# A nanobody against translation machinery-associated protein 16

The target is translation machinery-associated protein 16 from Malassezia, of which the sequence shown may be a single domain. Its binding site combines helical surface with neighbouring loops and mixes charged side chains with nonpolar and aromatic ones.

Target sequence: MTFVLLLPDEKTHLPDLYAFHDFVTTFYLGRHDEELATLRQEQRPGRPKSKRLMELEDLQASEQQEYREGMDVPDLCNETNVALLRAWKGDPQAIPLFRFVRISSSDRDLCRVVQAGTHKQLQNA

The binder is a nanobody (VHH) of 124 residues, numbered sequentially rather than by an antibody convention.

Starting binder: DVQLVESGGGLVQPGGSLRLSCAYSGSSLDIFFMDWYRQAPGKERELVAGIYRSLYRGADSTNYADSVKGRFTISRDSAKNTVYLQMNSLKPEDTAVYYCNAIEPRRSRMESYWGQGTQVTVSS

Folding the sequences together gives this model.
């Protein structure tokens, strides 16, 4: 599940950690917001929630909790990492090649590298 | 759709200054990033400076290519829908066409818009 494809091609990387948080919240965590709004508008008072609505609300709550506690995401502030992720064909066995960081809504100034990435280009950057 | 118009380019001597302007317009202007790029003949386009409004901090945040730090300043006047690039201490290496780029969220994707470019020539 790579949201890096939402970043326009000319944007080689995000400029800082605050832009990274804004990107994650807007385009990853909020990716179901329109569907949720539609399903909630269609929900009639006193009727059971649809299965889809319950699934999305549960997913949203789970992802918000993960973000509060520490969410591991691809490092989109690293230009080389973004380029590698864009070239990635979706093979899950390639995931160790990429750089991942942990970010949290509880402390937006903290960014911890949790996987440096084994790709050659990341080892020399 | 978003329209961008650059202006302010020209011929200037080394050590001189220019201010580029990028006026933006459209029916919905929720701009996420405003960037200046440049492209010299035979070279790839490169990012020069960027500005975005941080939702968390409620303020504009700026960034610069290493080659222009301390000489160029990006700023935004939201009341005039204009982004500026103040270029001081210009060098022949700064000669390029300068392009304004705007990135705007639209539903489930970011949209990217470009201006036509303005030529900057630094030469004796």
């Amino acid at each position: 599940m790579t949201f890096v494809l939402l970043l326009p091609d000319e944007k080689t990387h995000l400029p800082d950690l605050y832009a990274f948080h804004d990107f994650v919240t807007t385009f990853y965590l909020g990716r179901h917001d329109e569907e949720l709004a539609t399903l909630r508008q269609e929900q009639r008072p006193g009727r059971p929630k649809s299965k889809r609505l319950m699934e999305l609300e549960d997913l949203q709550a789970s992802e918000q909790q993960e973000y509060r506690e520490g969410m591991d995401v691809p490092d989109l502030c690293n230009e080389t990492n973004v380029a590698l992720l864009r070239a990635w064909k979706g093979d899950p066995q390639a995931i160790p090649l990429f750089r991942f960081v942990r970010i949290s809504s509880s402390d937006r100034d903290l960014c911890r590298v949790v996987q440096a990435g084994t790709h050659k280009q990341l080892q020399n950057a | 759709d978003v329209q961008l118009v650059e202006s302010g380019g020209g011929l200037v001597q080394p050590g001189g200054s220019l201010r580029l302007s990028c006026a933006y317009s459209g029916s919905s202007l929720d701009i996420f990033f405003m960037d200046w790029y440049r492209q010299a003949p035979g070279k790839e386009r490169e990012l020069v400076a960027g500005i975005y409004r941080s939702l968390y901090r409620g303020a504009d945040s700026t960034n610069y290519a290493d080659s222009v730090k301390g000489r160029f300043t990006i700023s935004r006047d939201s009341a005039k829908n204009t982004v500026y690039l103040q270029m001081n201490s210009l060098k022949p290496e700064d000669t390029a066409v300068y392009y304004c780029n705007a990135i705007e969220p639209r539903r489930s994707r970011m949209e990217s818009y470009w201006g036509q470019g303005t030529q900057v020539t630094v030469s004796s």

The starting design meets the target with all three CDR loops and part of its framework. Each variant is compared with the reference, the best design up to that point, which is initially the starting binder. All structures and outcomes here are computed predictions, not laboratory measurements.

## 1. F33D/S112Y

If F33D/S112Y is introduced, the predicted result is a large impairment of binding. In the reference, Phe33 of CDR1 rests against target Lys11, Leu14, Pro15 and Ala19, while Ser112 of CDR3 hydrogen bonds to target Glu10. The variant has no reliable pose. Aspartate plausibly suits the largely nonpolar patch poorly, and tyrosine may crowd the serine's site, but the two effects cannot be separated.

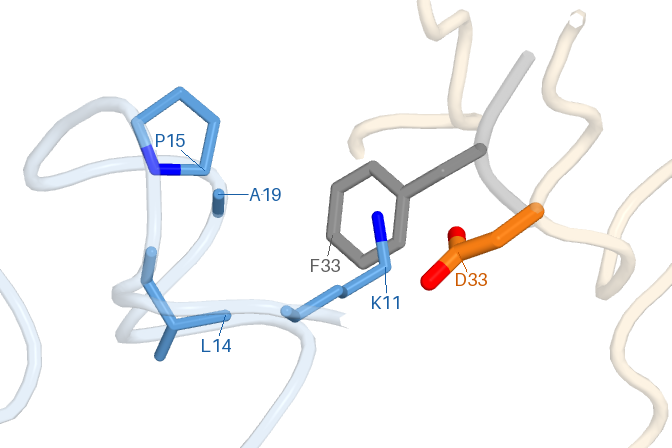
F33D beside target Lys11, Leu14, Pro15 and Ala19, with the old side chain gray, the new one orange and target residues blue. Each close-up shows one of several predicted models, with close polar atoms joined by dashes; the text goes by what most predictions agree on, which may be fewer bonds.

## 2. Y52H/S112W

The model estimates that Y52H/S112W greatly diminishes binding. Tyr52 of CDR2 lies against target Ala19 and hydrogen bonds to both its backbone and target Asp16. Histidine is shorter and may not reach these partners, while tryptophan is far bulkier than binder Ser112. No dependable complex emerges, and either mutation could be responsible.

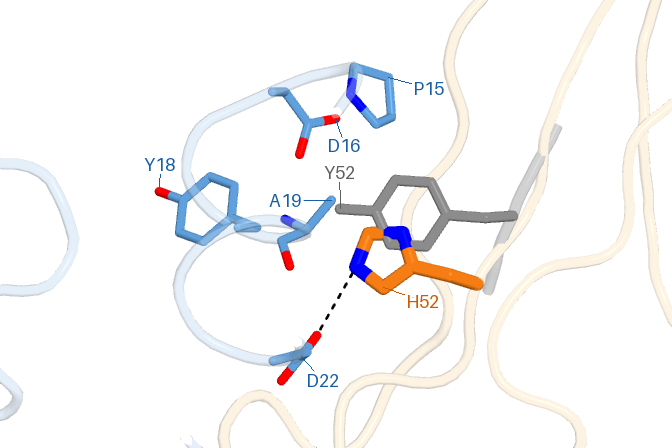
Y52H among target Pro15, Asp16, Tyr18, Ala19 and Asp22.

## 3. F33L/Y56P

As a result of F33L/Y56P, predicted affinity falls sharply. Leucine keeps binder position 33 nonpolar but lacks the broad aromatic face. Proline removes the CDR2 ring that lies against target Tyr18 and Arg108, and it also constrains the backbone. The variant cannot be placed with confidence, so these explanations remain inferences.

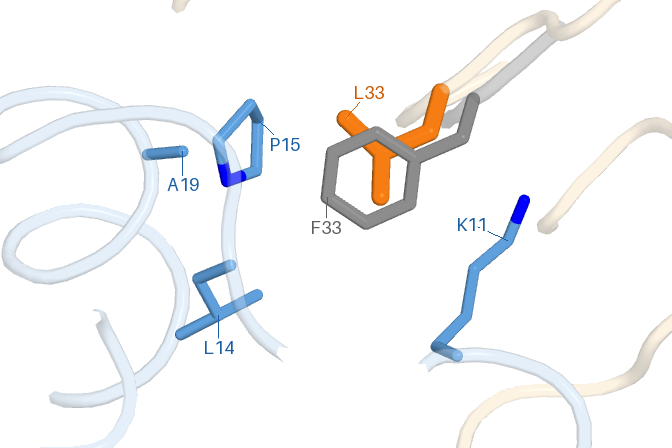
F33L beside target Lys11, Leu14, Pro15 and Ala19.

## 4. N101D/S112N

The N101D/S112N variant is predicted to be a weaker binder than the reference. In CDR3, Asn101 only grazes target Glu10, and Asp101 makes no lasting contact. Asn112 touches target Pro8 but gives up the serine's hydrogen bond to Glu10, and binder Ser61 loses its bond to target Asp16. The lost bond to Glu10 and an added negative charge near that glutamate are both plausible costs.

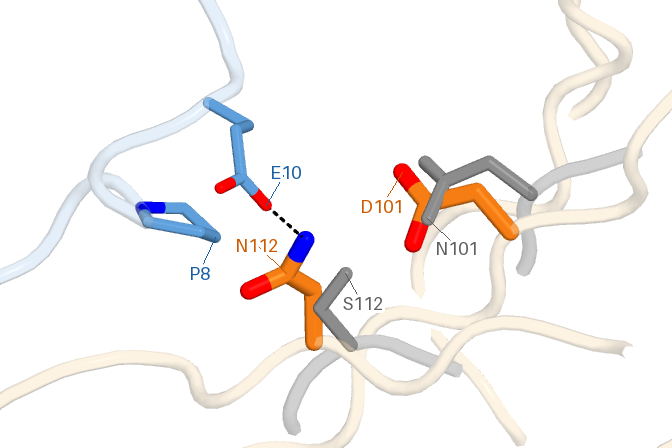
S112N and N101D near target Pro8 and Glu10.

## 5. L29F/E111V

What is modeled here is L29F/E111V, and it appears to leave binding essentially unaffected. Neither position 29 in CDR1 nor position 111 in CDR3 engages the target consistently, before or after mutation. The new nonpolar side chains apparently find nothing to bury themselves against, and the starting design remains the reference.

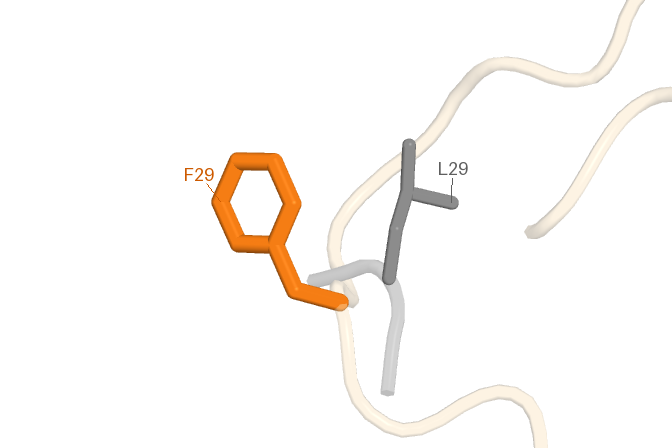
L29F, with the old binder laid onto the new pose and no target residue near enough to draw.

## 6. Y52R

With Y52R alone, the predicted verdict is impaired binding. Binder Arg52 forms salt bridges with target Asp16 and Asp22 and still touches Ala19, but the tyrosine's hydrogen bond to the Ala19 backbone disappears. Binder Phe33 loses contact with Ala19 and Ser61 with Asp16, while binder Leu55 and Met110 reach target Thr25 and Leu7, respectively. The tyrosine's shape and hydrogen bonding seem to be worth more here than complementary charge.

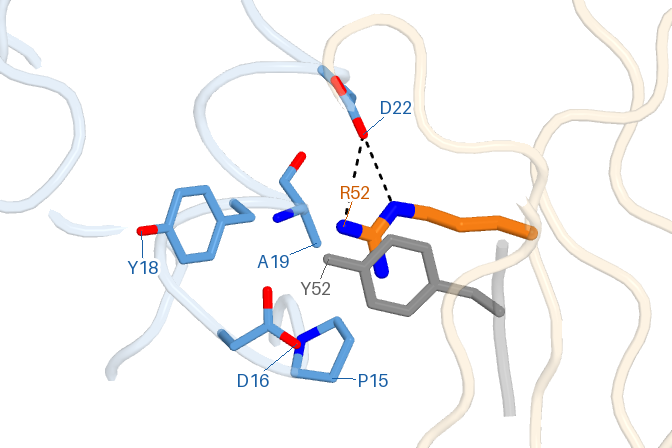
Y52R among target Pro15, Asp16, Tyr18, Ala19 and Asp22.

## 7. R57L/P105Y

The model estimates that R57L/P105Y boosts binding. Leu57 in CDR2 keeps the arginine's contact with target Tyr18, now through a wholly nonpolar side chain. In CDR3, Pro105 touches only target Phe27, whereas the larger Tyr105 also covers Thr26. Broader coverage of the helix may help, as may removing a positive charge near target Arg108. Both mutations are carried into the new reference.

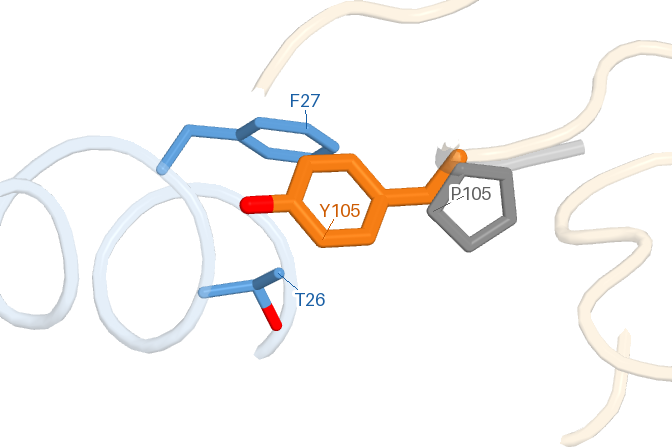
P105Y beside target Thr26 and Phe27.

## 8. Y56W/I103F

As a result of Y56W/I103F, computed affinity decreases. Binder Trp56 meets the same partners as the tyrosine, target Tyr18 and Arg108. Phe103 in CDR3 retains the isoleucine's contacts with target Pro8 and Lys11 and extends to Glu10, but binder Ser112 loses both its contact with Pro8 and its hydrogen bond to Glu10. The larger ring at 103 may displace the serine, although a cost from tryptophan cannot be excluded.

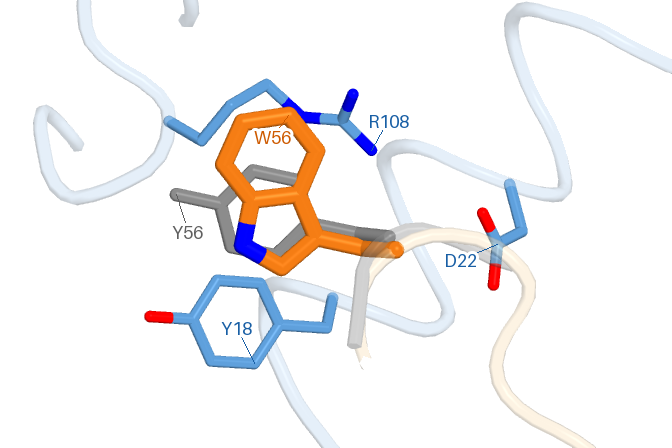
Y56W near target Tyr18, Asp22 and Arg108.

## 9. D35L/I103V

The D35L/I103V variant is expected to bind far more weakly than the reference. Asp35 of CDR1 forms a salt bridge with target Lys11, which leucine cannot do, and valine shortens the side chain at binder position 103 that lies against Lys11 and Pro8. No trustworthy pose results. Both mutations alter the lysine's surroundings, suggesting that this region helps anchor the complex.

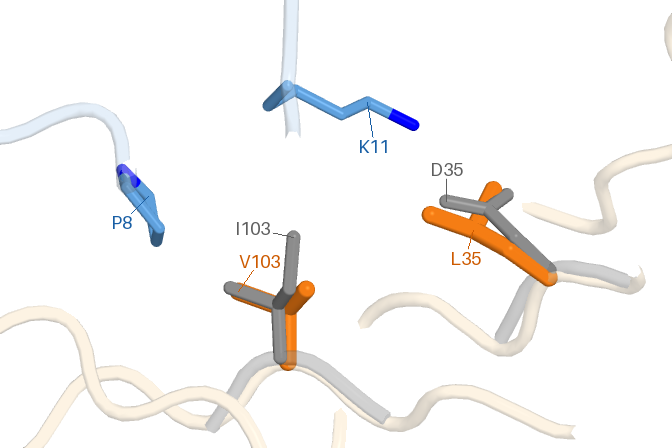
I103V and D35L near target Pro8 and Lys11, with the variant laid onto the earlier design's pose.

## 10. D35E/Y52L

Modeling D35E/Y52L suggests that it severely impairs binding, and leaves the pose undetermined. Glutamate preserves the charge of binder Asp35, but its extra methylene may misalign the salt bridge to target Lys11. Leucine at binder position 52 removes the ring lying against target Pro15, Asp16 and Ala19, along with its hydrogen bonding. Because that loss could suffice, the effect of glutamate alone is unknown.

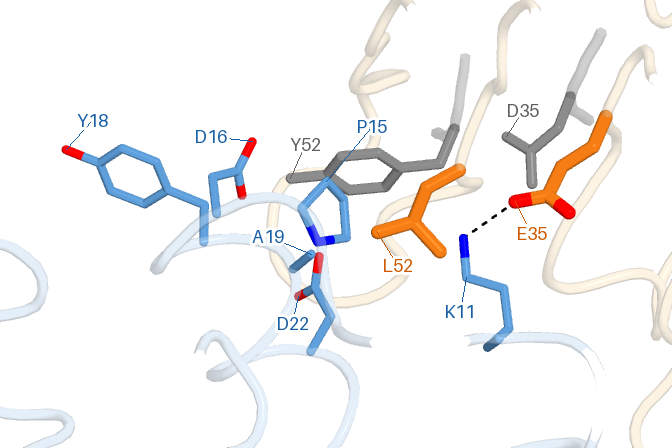
Y52L and D35E near target Lys11, Pro15, Asp16, Tyr18, Ala19 and Asp22.

## 11. Y105R

If Y105R is introduced, the predicted verdict is improved binding. Binder Arg105 lies against target Thr26 and Phe27 just as the tyrosine does, so an aromatic ring is not required. Nearby, binder Arg107 gains a salt bridge with target Glu34, although binder Ser61 loses its hydrogen bond to target Asp16. The long, flexible arginine may preserve coverage while letting CDR3 settle toward the glutamate. This variant becomes the reference.

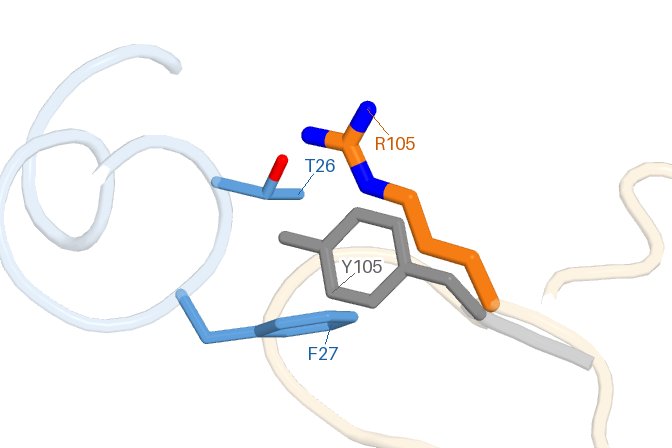
Y105R beside target Thr26 and Phe27.

## 12. F32I/S108R

The model estimates that F32I/S108R strengthens binding. In CDR1, Phe32 touches target Asp22 and Phe27, while Ile32 retains only Phe27. In CDR3, Ser108 merely brushes target Leu6 and Phe27, whereas the new arginine lies against target Arg31. Arginines can stack despite their like charges, which may contribute, but the contacts do not establish which mutation helps. Both are carried forward.

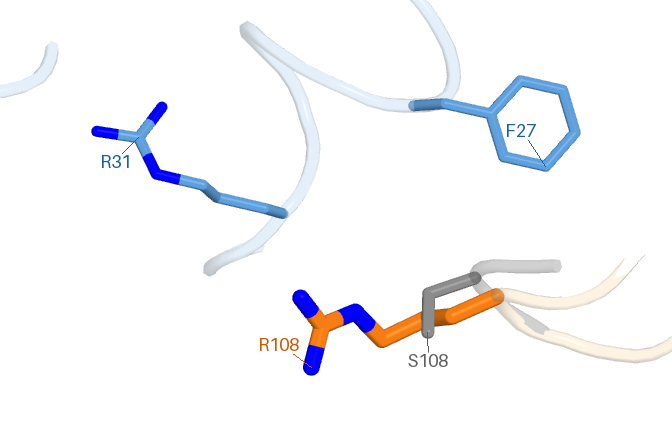
S108R near target Phe27 and Arg31.

## 13. L57I/R108P

As a result of L57I/R108P, predicted affinity drops steeply. Binder Ile57 still touches target Tyr18. Proline at binder position 108 abandons target Arg31 and only skims Leu6, which binder Arg109 now contacts. Since serine is tolerated at 108 without reaching Arg31, proline's restriction of the CDR3 backbone may matter more than the lost contact. The branching of isoleucine could also contribute.

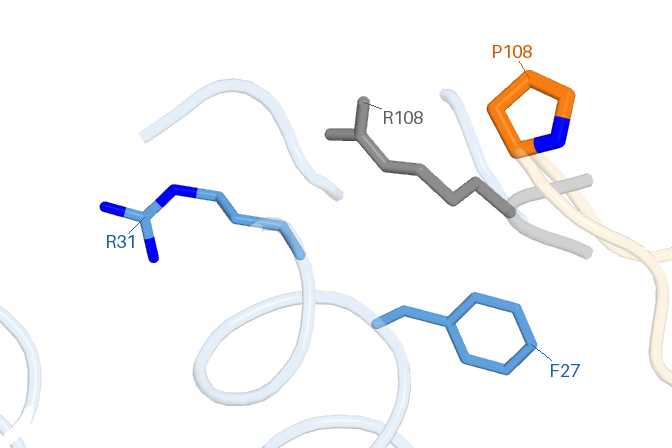
R108P near target Phe27 and Arg31.

## 14. F33M/S112Y

The F33M/S112Y variant is predicted to be a much weaker binder than the reference, with no convincing pose. Methionine replaces the rigid ring of binder Phe33 with a flexible chain at the patch around target Leu14 and Pro15. Tyrosine may overfill the space where binder Ser112 touches target Pro8 and bonds to Glu10. The result echoes earlier variants at these positions, again without isolating either mutation.

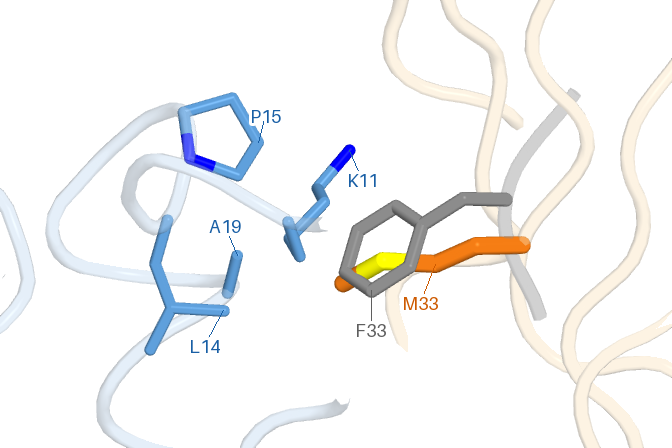
F33M beside target Lys11, Leu14, Pro15 and Ala19.

## 15. L29G/I32Y

What is modeled here is L29G/I32Y, and it appears to enhance binding. Binder Tyr32 trades the isoleucine's contact with target Phe27 for contact with Asp22, adding a hydrogen bond that neither isoleucine nor phenylalanine can make with its side chain. Binder Met110 loses contact with target Leu7. The new bond is a plausible source of the gain, though Gly29, which like the leucine has no stable target contact, could reshape CDR1. Both mutations enter the reference.

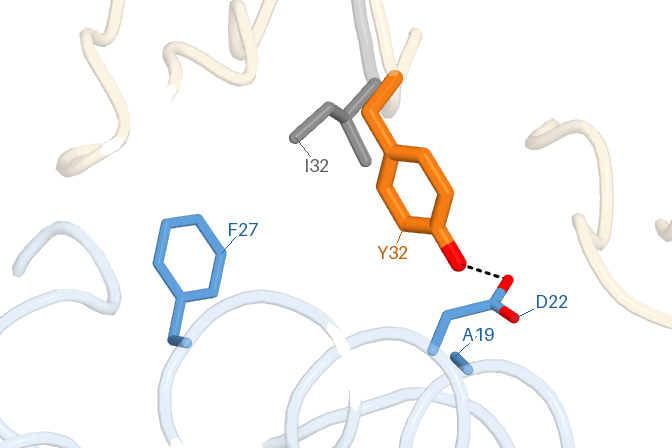
I32Y near target Ala19, Asp22 and Phe27.

## 16. R109N

With R109N, the predicted verdict is no appreciable change in binding. Arg109 of CDR3 makes only glancing contact with target Leu6 and Phe27, and asparagine just grazes Phe27. Neither length nor charge seems important at this peripheral position, and the reference is retained.

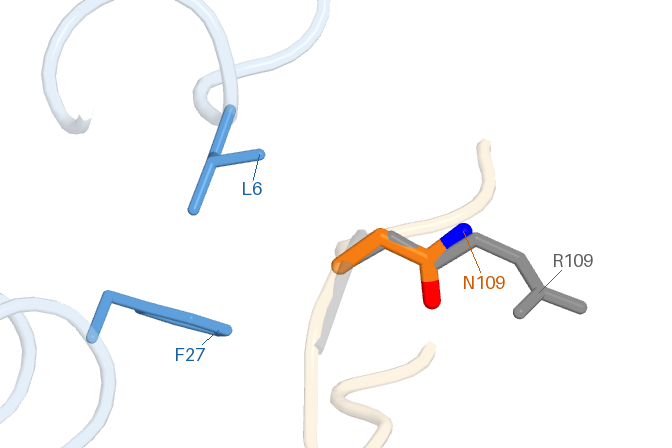
R109N near target Leu6 and Phe27.

## What this target favors

The best design is variant 15, which carries L29G/F32Y/R57L/P105R/S108R relative to the start. It is predicted to bind far better than the starting nanobody, with a confidently modeled interface.

Final binder: DVQLVESGGGLVQPGGSLRLSCAYSGSSGDIYFMDWYRQAPGKERELVAGIYRSLYLGADSTNYADSVKGRFTISRDSAKNTVYLQMNSLKPEDTAVYYCNAIERRRRRMESYWGQGTQVTVSS

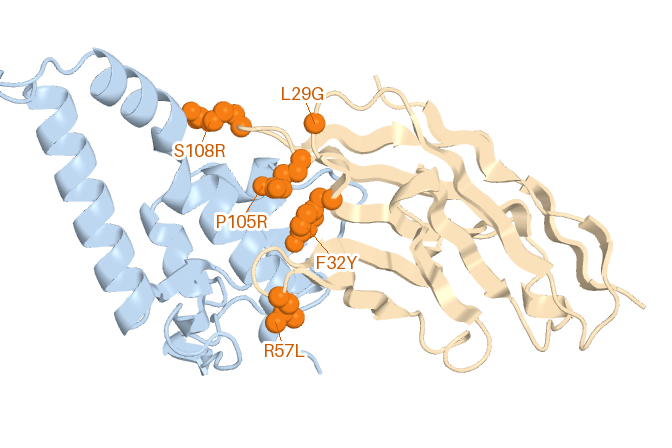
The whole final complex, with the target pale blue, the binder pale orange and side chains that differ from the start as orange spheres.

The predictions favor keeping the original core. Binder Phe33 supplies an aromatic face for the patch around target Leu14 and Pro15, and binder Asp35 supplies a carboxylate for target Lys11. Binder Tyr52 combines a ring with hydrogen bonds to target Asp16 and the Ala19 backbone. Around target Pro8 and Glu10, the favored binder residues are a medium-sized aliphatic Ile103 and a small, polar Ser112. Binder Tyr37, Leu55, Met110 and Trp114 also contribute contacts but are never varied.

The predicted gains lie around this core. Favored binder residues are Tyr32, donating a hydrogen bond to target Asp22, nonpolar Leu57 alongside Tyr56 at target Tyr18, and long Arg105, which in the final model bonds to target Thr26 and covers Phe27 while binder Arg107 pairs with target Glu34. Binder Gly29 and Arg108 accompany improvements but have no steady contact in that model. Of the retained mutations, only the arginine at 105 is tested alone.

The predictions argue against exchanging binder Tyr52 for arginine, even to gain salt bridges. With less certainty, because the mutations come in pairs, they also disfavor replacing binder Phe33 or Asp35, enlarging positions 103 or 112, and placing proline at 56 or 108.